Student: The target is alkylmercury lyase: MRVEMLIVPDCPNGPVLKERLELVLAGRTDVELAEHVVEGQAEAERRGMHGSPTLLVDGRDPFAEPDAPATVSCRLYRSADGRIGGAPSMEELRRVLGIPGTGTGGADRAAGRAG

The starting nanobody is: QVQLQESGGGLVQPGGSLRLSCAASGFTISDDAMYWVRQAPEKGLEWVSTIYGSDGTTYYKDSVKGRFTVSRDNAKNTLYLQMNSLKPEDAAQYYCAKGFLWKINGEPTLSGHIYRGQGTQVTVSS

Backbone model:
Amino acid sequence: MRVEMLIVPDCPNGPVLKERLELVLAGRTDVELAEHVVEGQAEAERRGMHGSPTLLVDGRDPFAEPDAPATVSCRLYRSADGRIGGAPSMEELRRVLGIPGTGTGGADRAAGRAG
Amino acid sequence: QVQLQESGGGLVQPGGSLRLSCAASGFTISDDAMYWVRQAPEKGLEWVSTIYGSDGTTYYKDSVKGRFTVSRDNAKNTLYLQMNSLKPEDAAQYYCAKGFLWKINGEPTLSGHIYRGQGTQVTVSS
């Protein structure tokens, strides 16, 4: 599985998404991690950036609406509980990455929040 | 708590060999990806080698490929780096590490939350 984070320079939510991805992907050895700093609209169009940060899973943005335009603007994410943030929640990341919310086989520290 | 302790560094002539060891405690090294990184004076951390926990697959920075071998002893919870044909450019403080390897604009980089030990010094006299 290929996981890519697209950010603009100095994006304050890039570190947030990176940390959440690392927590969700802990113990995985089948994941290629990449980060791209996107500096302009042309590159945003080539890479499929829909605001900063953008997550791509196997080249697709799992949070994009149909026909979402490429942009370098700040991005807002709505979690399932209705909260608005600058990055996807842990629960949303587990869902789009195909990872169970209860951890990885019980021995890993990735046994999730709220259990 | 995660603890890592490197050893086996020293002074060697160009073309010489060293074997570094990394004793791990607080986790099982076969459950994680483990890394060797190095730092020369006034430089950032440079990725050297990876060994994956699940299948033991290994990767190397191009400049060390064929000269360095990463391995582990799961019974001793210990990581090794065999370094052969050492060059002056290999002189650095060497660390074993647990963390994430990101390709940042195509360059392999350990970033985010990294655990490492105190390091062990490798010196190559020219």
């Amino acid at each position: 599985m290929r996981v890519e984070m697209l950010i603009v320079p100095d994006c304050p939510n890039g570190p947030v998404l990176k940390e959440r991805l690392e927590l969700v992907l802990a113990g995985r050895t089948d994941v290629e991690l990449a980060e791209h700093v996107v500096e302009g609209q042309a590159e945003a169009e080539r890479r499929g950036m829909h605001g900063s940060p953008t997550l791509l899973v196997d080249g697709r943005d799992p949070f994009a609406e149909p026909d979402a335009p490429a942009t370098v603007s700040c991005r807002l994410y709505r979690s399932a509980d209705g909260r608005i943030g600058g990055a996807p929640s842990m629960e949303e990341l587990r869902r789009v990455l195909g990872i169970p919310g209860t951890g990885t086989g019980g021995a890993d520290r990735a046994a999730g929040r709220a259990g | 708590q995660v603890q890592l302790q490197e050893s086996g560094g020293g002074l060697v002539q160009p073309g010489g060999s060293l074997r570094l060891s990394c004793a791990a405690s607080g986790f099982t090294i076969s459950d994680d990806a483990m890394y060797w990184v190095r730092q020369a004076p006034e430089k950032g951390l440079e990725w050297v080698s990876t060994i994956y926990g699940s299948d033991g697959t290994t990767y190397y920075k191009d400049s060390v490929k064929g000269r360095f071998t990463v391995s582990r002893d799961n019974a001793k919870n210990t990581l090794y780096l065999q370094m052969n044909s050492l060059k002056p450019e290999d002189a650095a403080q060497y660390y074993c590490a647990k963390g994430f390897l990101w390709k940042i604009n195509g360059e392999p980089t350990l970033s985010g939350h990294i655990y490492r030990g105190q390091g062990t010094q490798v010196t190559v006299s020219s």

Tutor: All structures and outcomes here are predictions from modelled complexes, not measurements.

Student: Numbering sequentially along each chain, how does the first trial, F100R + K103R, fare?

Tutor: It ranks far lower than the start. In the binder's CDR3, Phe100 rests against target Glu22, Leu25 and Leu33, while binder Lys103 forms a salt bridge with target Glu32. The variant cannot be placed reliably. Putting a charge against two leucines is the likelier problem, though the swaps are not separated.

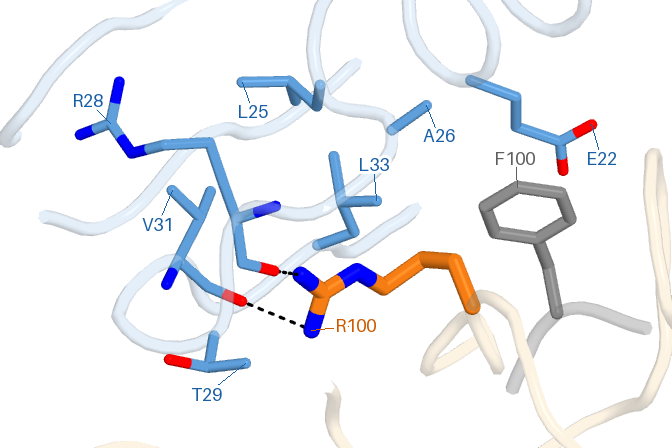
F100R, with the old side chain gray, the new one orange, and target residues including Glu22, Leu25 and Leu33 blue. These views use one predicted model apiece and draw its polar contacts as dashes; a bond that most other predictions lack is treated as absent in the text.

Student: What about D31Y + I104P?

Tutor: This is computed to be strongly unfavorable, with no trustworthy pose. Binder Asp31 only grazes target Gly27, but binder Ile104 lies against target Glu35, between two residues that pair backbones with the target's strand. Proline restricts the backbone and may distort that pairing.

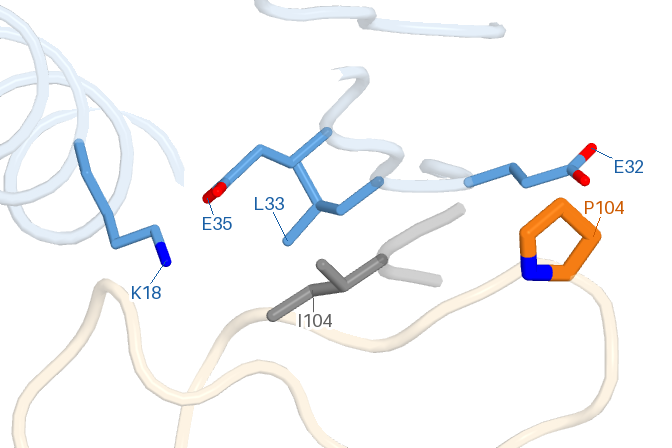
I104P overlaid on the earlier pose, near target Lys18, Glu32, Leu33 and Glu35.

Student: And D32N + L110P + G112P?

Tutor: It ranks about level, so the start remains the working design. The pose shifts: binder Asn32 now brushes target Gly27 and Thr29, and neither proline holds a steady contact. Binder Ser111 gains a hydrogen bond to target Glu22 and binder His113 meets target Glu19, but binder Ser54 loses its bond to target Thr29. These changes may cancel.

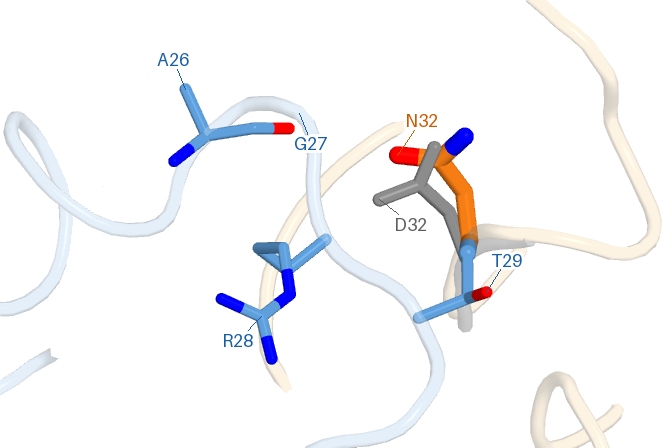
D32N near target Gly27 and Thr29, with the old binder overlaid on the new pose.

Student: What does Y52L + L101F do?

Tutor: The design ranks much lower. Binder Tyr52, in CDR2, leans on target Thr29, and binder Leu101 just reaches target Leu33. Removing one ring and adding another could disturb the fit, but the variant has no dependable structure to show how.

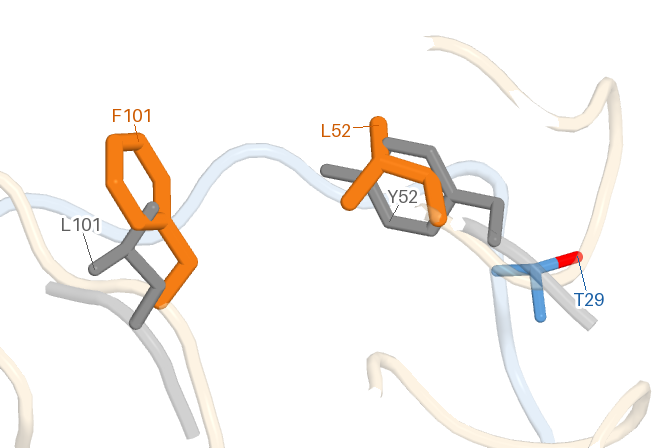
Y52L + L101F, with target Thr29.

Student: How about F100R + G112P?

Tutor: That also ranks far lower, and its placement is uncertain. Binder Gly112 only skims target Lys18 and Glu22, and proline there was tolerated in the third trial. Suspicion falls again on replacing binder Phe100, whose ring suits the target's nonpolar Leu25 and Leu33.

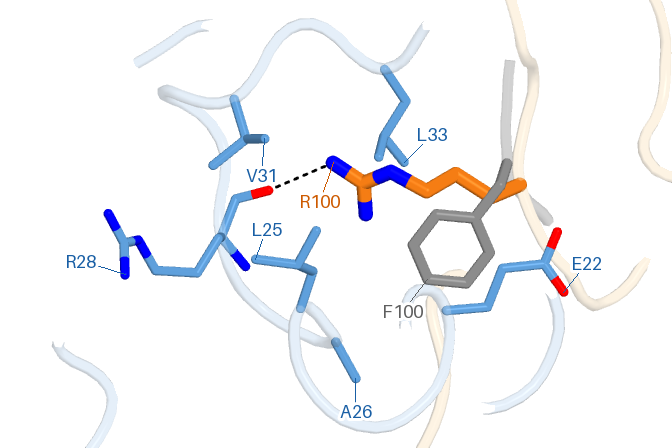
F100R among target Glu22, Leu25, Ala26 and Leu33.

Student: What happens with A33N + H113N?

Tutor: It ranks higher and becomes the working design. Binder Ala33, in CDR1, had no stable contact, whereas Asn33 reaches target Thr29. Binder Asn113 turns histidine's faint touch on target Glu22 into a hydrogen bond. Around target Thr29, binder Ser54 gains hydrogen bonds involving the backbone, while binder Tyr52 loses its packing. Compact amides plausibly suit these polar spots, though either swap could be responsible.

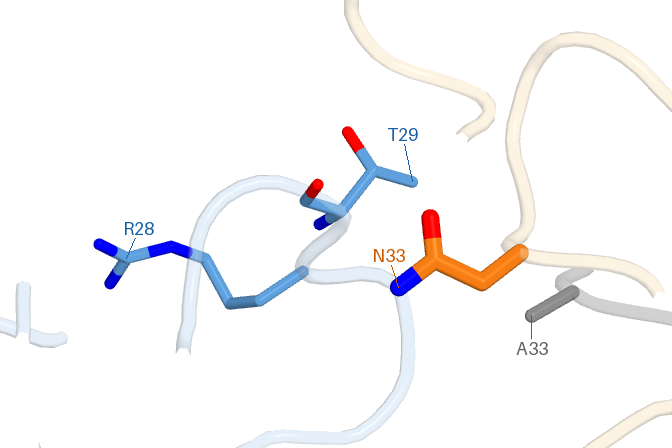
A33N beside target Arg28 and Thr29.

Student: And D32N + K103E + E107I?

Tutor: These are computed to be favorable, and all three are kept. Reversing the charge at binder position 103 trades a salt bridge with target Glu32 for one with target Arg2, preserving the backbone bonds to target Leu33 and Glu35. The target thus offers a partner for either charge. Binder position 32 still only grazes target Thr29, and binder position 107 makes no lasting contact, so the source of the gain is unclear.

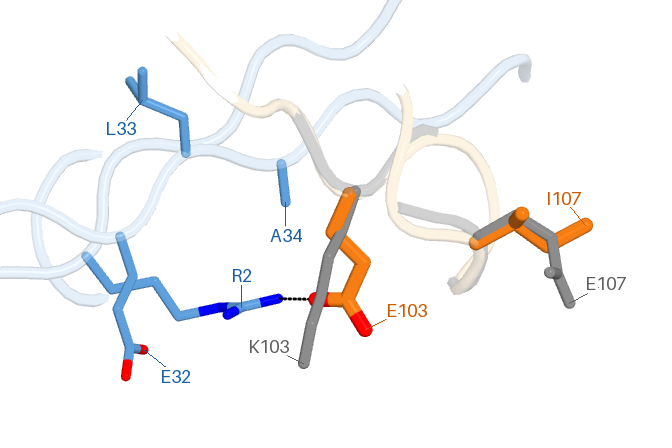
K103E + E107I, with target Arg2, Glu32, Leu33 and Ala34.

Student: Where does E103D + N105R land?

Tutor: Far lower than the working design, with no reliable pose. Binder Glu103 and Asn105 both pair with the target's strand, and Asn105 also bonds to the backbone of target Val37. Aspartate has a shorter reach and favors strands less, while arginine is much bulkier than asparagine, so either might upset this stretch.

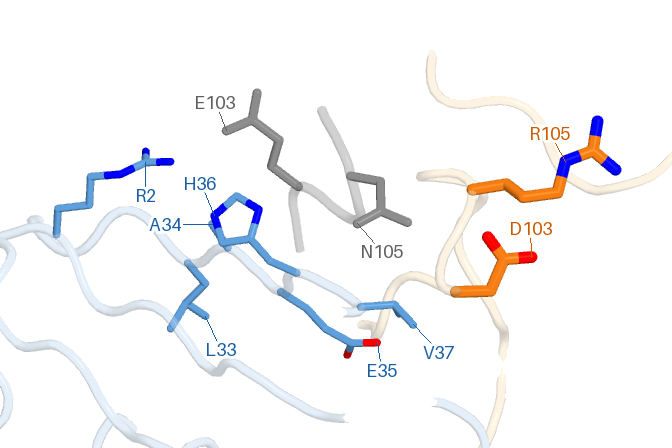
E103D + N105R overlaid on the earlier pose, along target Arg2 and Leu33 through Val37.

Student: What about D31M + S54V?

Tutor: The pair ranks lower. Binder Met31 stays as peripheral as the aspartate was. Binder Val54 keeps its backbone bond to target Thr29 and its packing against target Thr29 and Asp30, but lacks serine's hydroxyl to bond with that loop's backbone. That loss may outweigh a new contact between binder Trp102 and target Glu35.

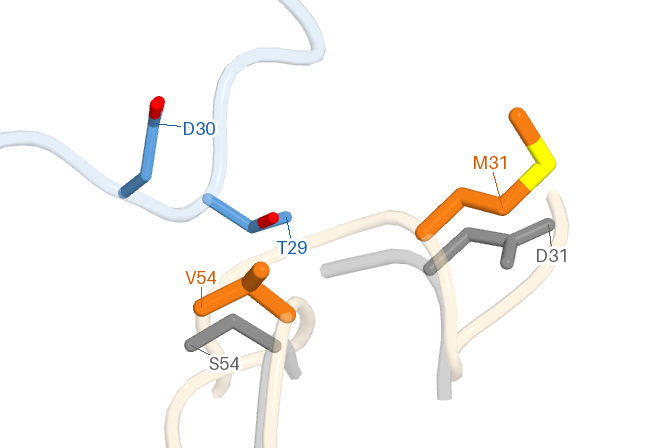
S54V + D31M, with target Thr29 and Asp30.

Student: How does F100K + W102Y do?

Tutor: It is computed to be highly unfavorable, and no convincing complex emerges. Binder Trp102 spans the target's helix and strand, touching Lys18, Leu21, Leu33 and Ala34 and hydrogen bonding to Glu22. Tyrosine probably covers less of that surface, while lysine brings charge to the largely nonpolar site of binder Phe100.

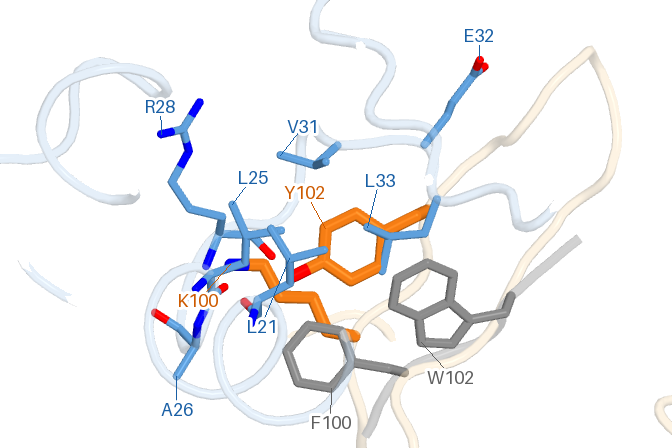
W102Y + F100K overlaid on the earlier pose, near target Leu21, Leu25 and Leu33.

Student: And W102F + N105Q?

Tutor: Again the design ranks far lower, without a credible pose. Phenylalanine at binder position 102 is smaller and lacks the ring NH that can bond to target Glu22. Glutamine at binder position 105 may carry the amide past target Val37. Both look conservative, but at least one is poorly tolerated here.

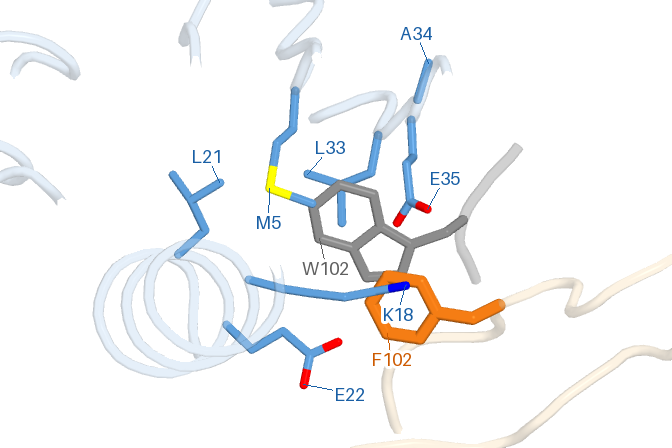
W102F overlaid on the earlier pose, among target Lys18, Leu21, Glu22 and Leu33.

Student: What comes of G53I + L101I + N113R?

Tutor: It ranks much lower. The three original binder residues only lightly touch target Thr29, Leu33 and Glu22, respectively, and the variant's position is unresolved. Crowding by Ile53 or Arg113 in the binder is possible, but the contacts do not settle it.

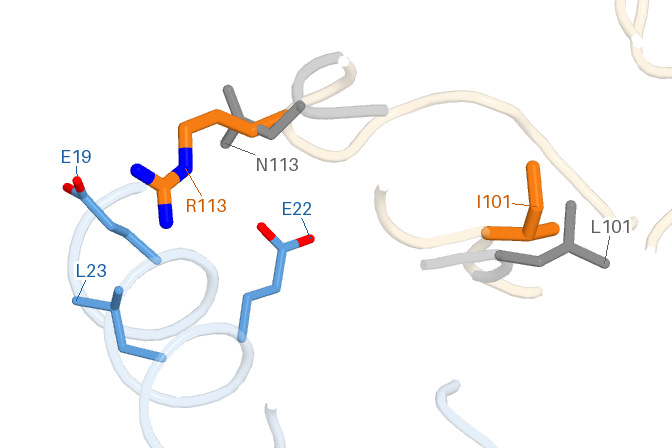
N113R + L101I, with target Glu19, Glu22 and Leu23.

Student: What about S111G + G112P?

Tutor: This ranks higher and is carried forward. Binder position 111 gives up a hydrogen bond to target Glu22, but binder Pro112 settles against target Lys18 and Glu22, where glycine had no steady contact. Binder Phe100 and Trp102 gain packing with target Ala26 and Glu22, respectively, and binder Asn113 bonds to target Glu19, although binder Ser54 loses a bond to target Thr29. The same proline made no steady contact in the third trial, so its value seems to depend on context, perhaps the flexible glycine next door.

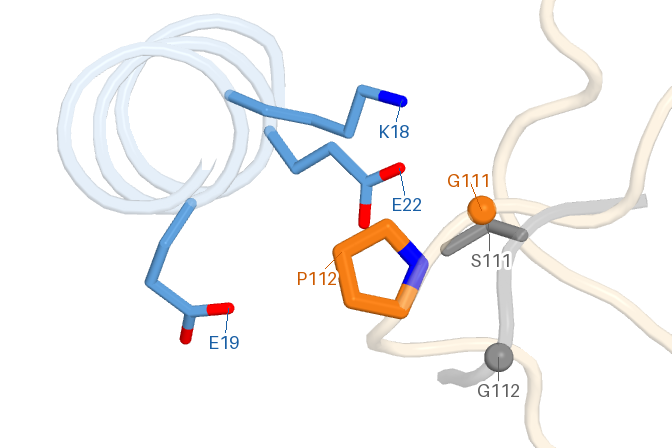
G112P + S111G beside target Lys18, Glu19 and Glu22.

Student: And G53A + L101V?

Tutor: The pair is computed to be favorable and joins the working design. Binder Ala53 sits against target Thr29, which glycine scarcely reached, while binder Val101 remains marginal at target Leu33. The added methyl is the visible gain, though it is not tested alone. Isoleucine here belonged to a far lower-ranking variant, so room may be limited.

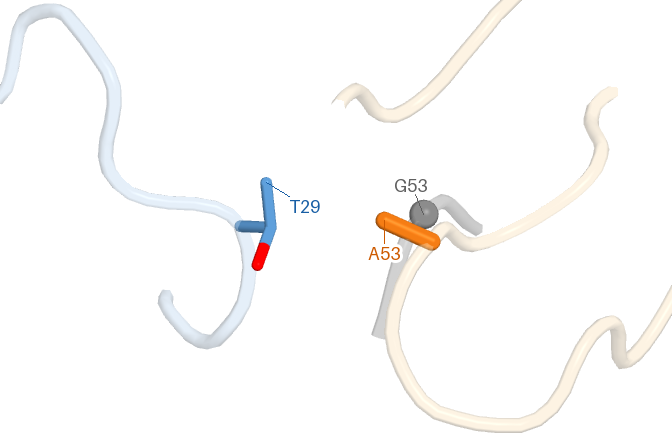
G53A next to target Thr29.

Student: How does F100L + E103I fare?

Tutor: It ranks far lower. Binder Leu100 still meets target Glu22, Leu25 and Leu33 but misses Ala26, while binder Ile103 keeps the strand pairing. Binder Ala53 and Pro112 lose their packing with target Thr29 and Lys18, respectively, although CDR1 gains contacts at target Thr29 and Asp30. Leucine may fill the site less well than a flat ring, and losing glutamate's charge could also matter.

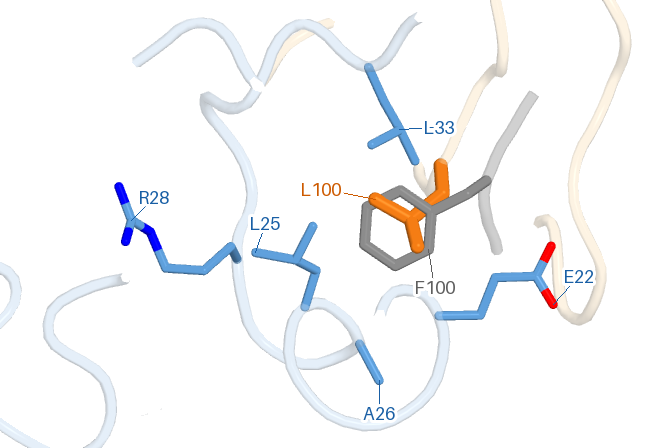
F100L among target Glu22, Leu25, Ala26 and Leu33.

Student: What does N33L + E103F + G111N give?

Tutor: It is computed to be very unfavorable, with no dependable placement. Leucine cannot reproduce the side-chain hydrogen bond from binder Asn33 to the backbone of target Thr29. In the binder's CDR3, Phe103 adds bulk near target Ala34, and Asn111 reduces flexibility beside the proline. Any of these could contribute.

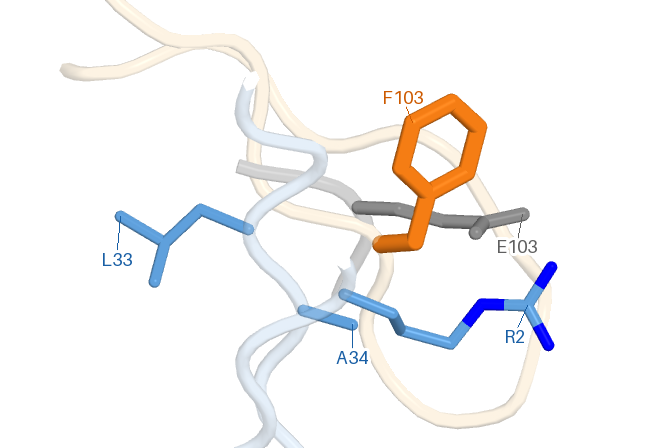
E103F near target Arg2, Leu33 and Ala34.

Student: Which design is best overall?

Tutor: The one carrying D32N + A33N + G53A + L101V + K103E + E107I + S111G + G112P + H113N. It ranks far higher than the start, and its interface is predicted with confidence.

Its sequence is: QVQLQESGGGLVQPGGSLRLSCAASGFTISDNNMYWVRQAPEKGLEWVSTIYASDGTTYYKDSVKGRFTVSRDNAKNTLYLQMNSLKPEDAAQYYCAKGFVWEINGIPTLGPNIYRGQGTQVTVSS

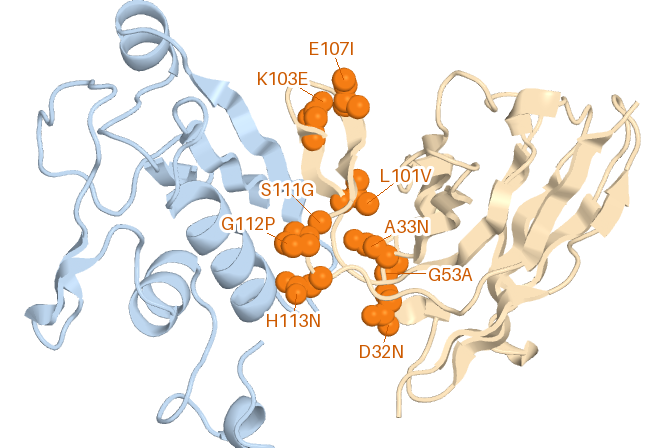
The final complex, with the target pale blue, the binder pale orange and side chains that differ from the start as orange spheres.

Student: So what does this target want from a binder?

Tutor: The predictions favor a CDR3 that lays large aromatics, Phe100 and Trp102, between the target's helix and strand, while binder residues 103 to 105 pair backbones with target Leu33 and Glu35. Lysine and glutamate both fit at binder position 103, although glutamate's salt bridge does not persist in the final model.

Around that core, they favor compact binder side chains: Asn33 and Ala53 at target Thr29, with serine kept at binder position 54; Pro112, following Gly111, against the target's helix; and Asn113 bonding to target Glu19 and Glu22.

They argue against giving the binder a positive charge or leucine at 100, smaller rings at 102, proline at 104 or longer side chains at 105. Because every trial combines swaps, these individual preferences remain inferences.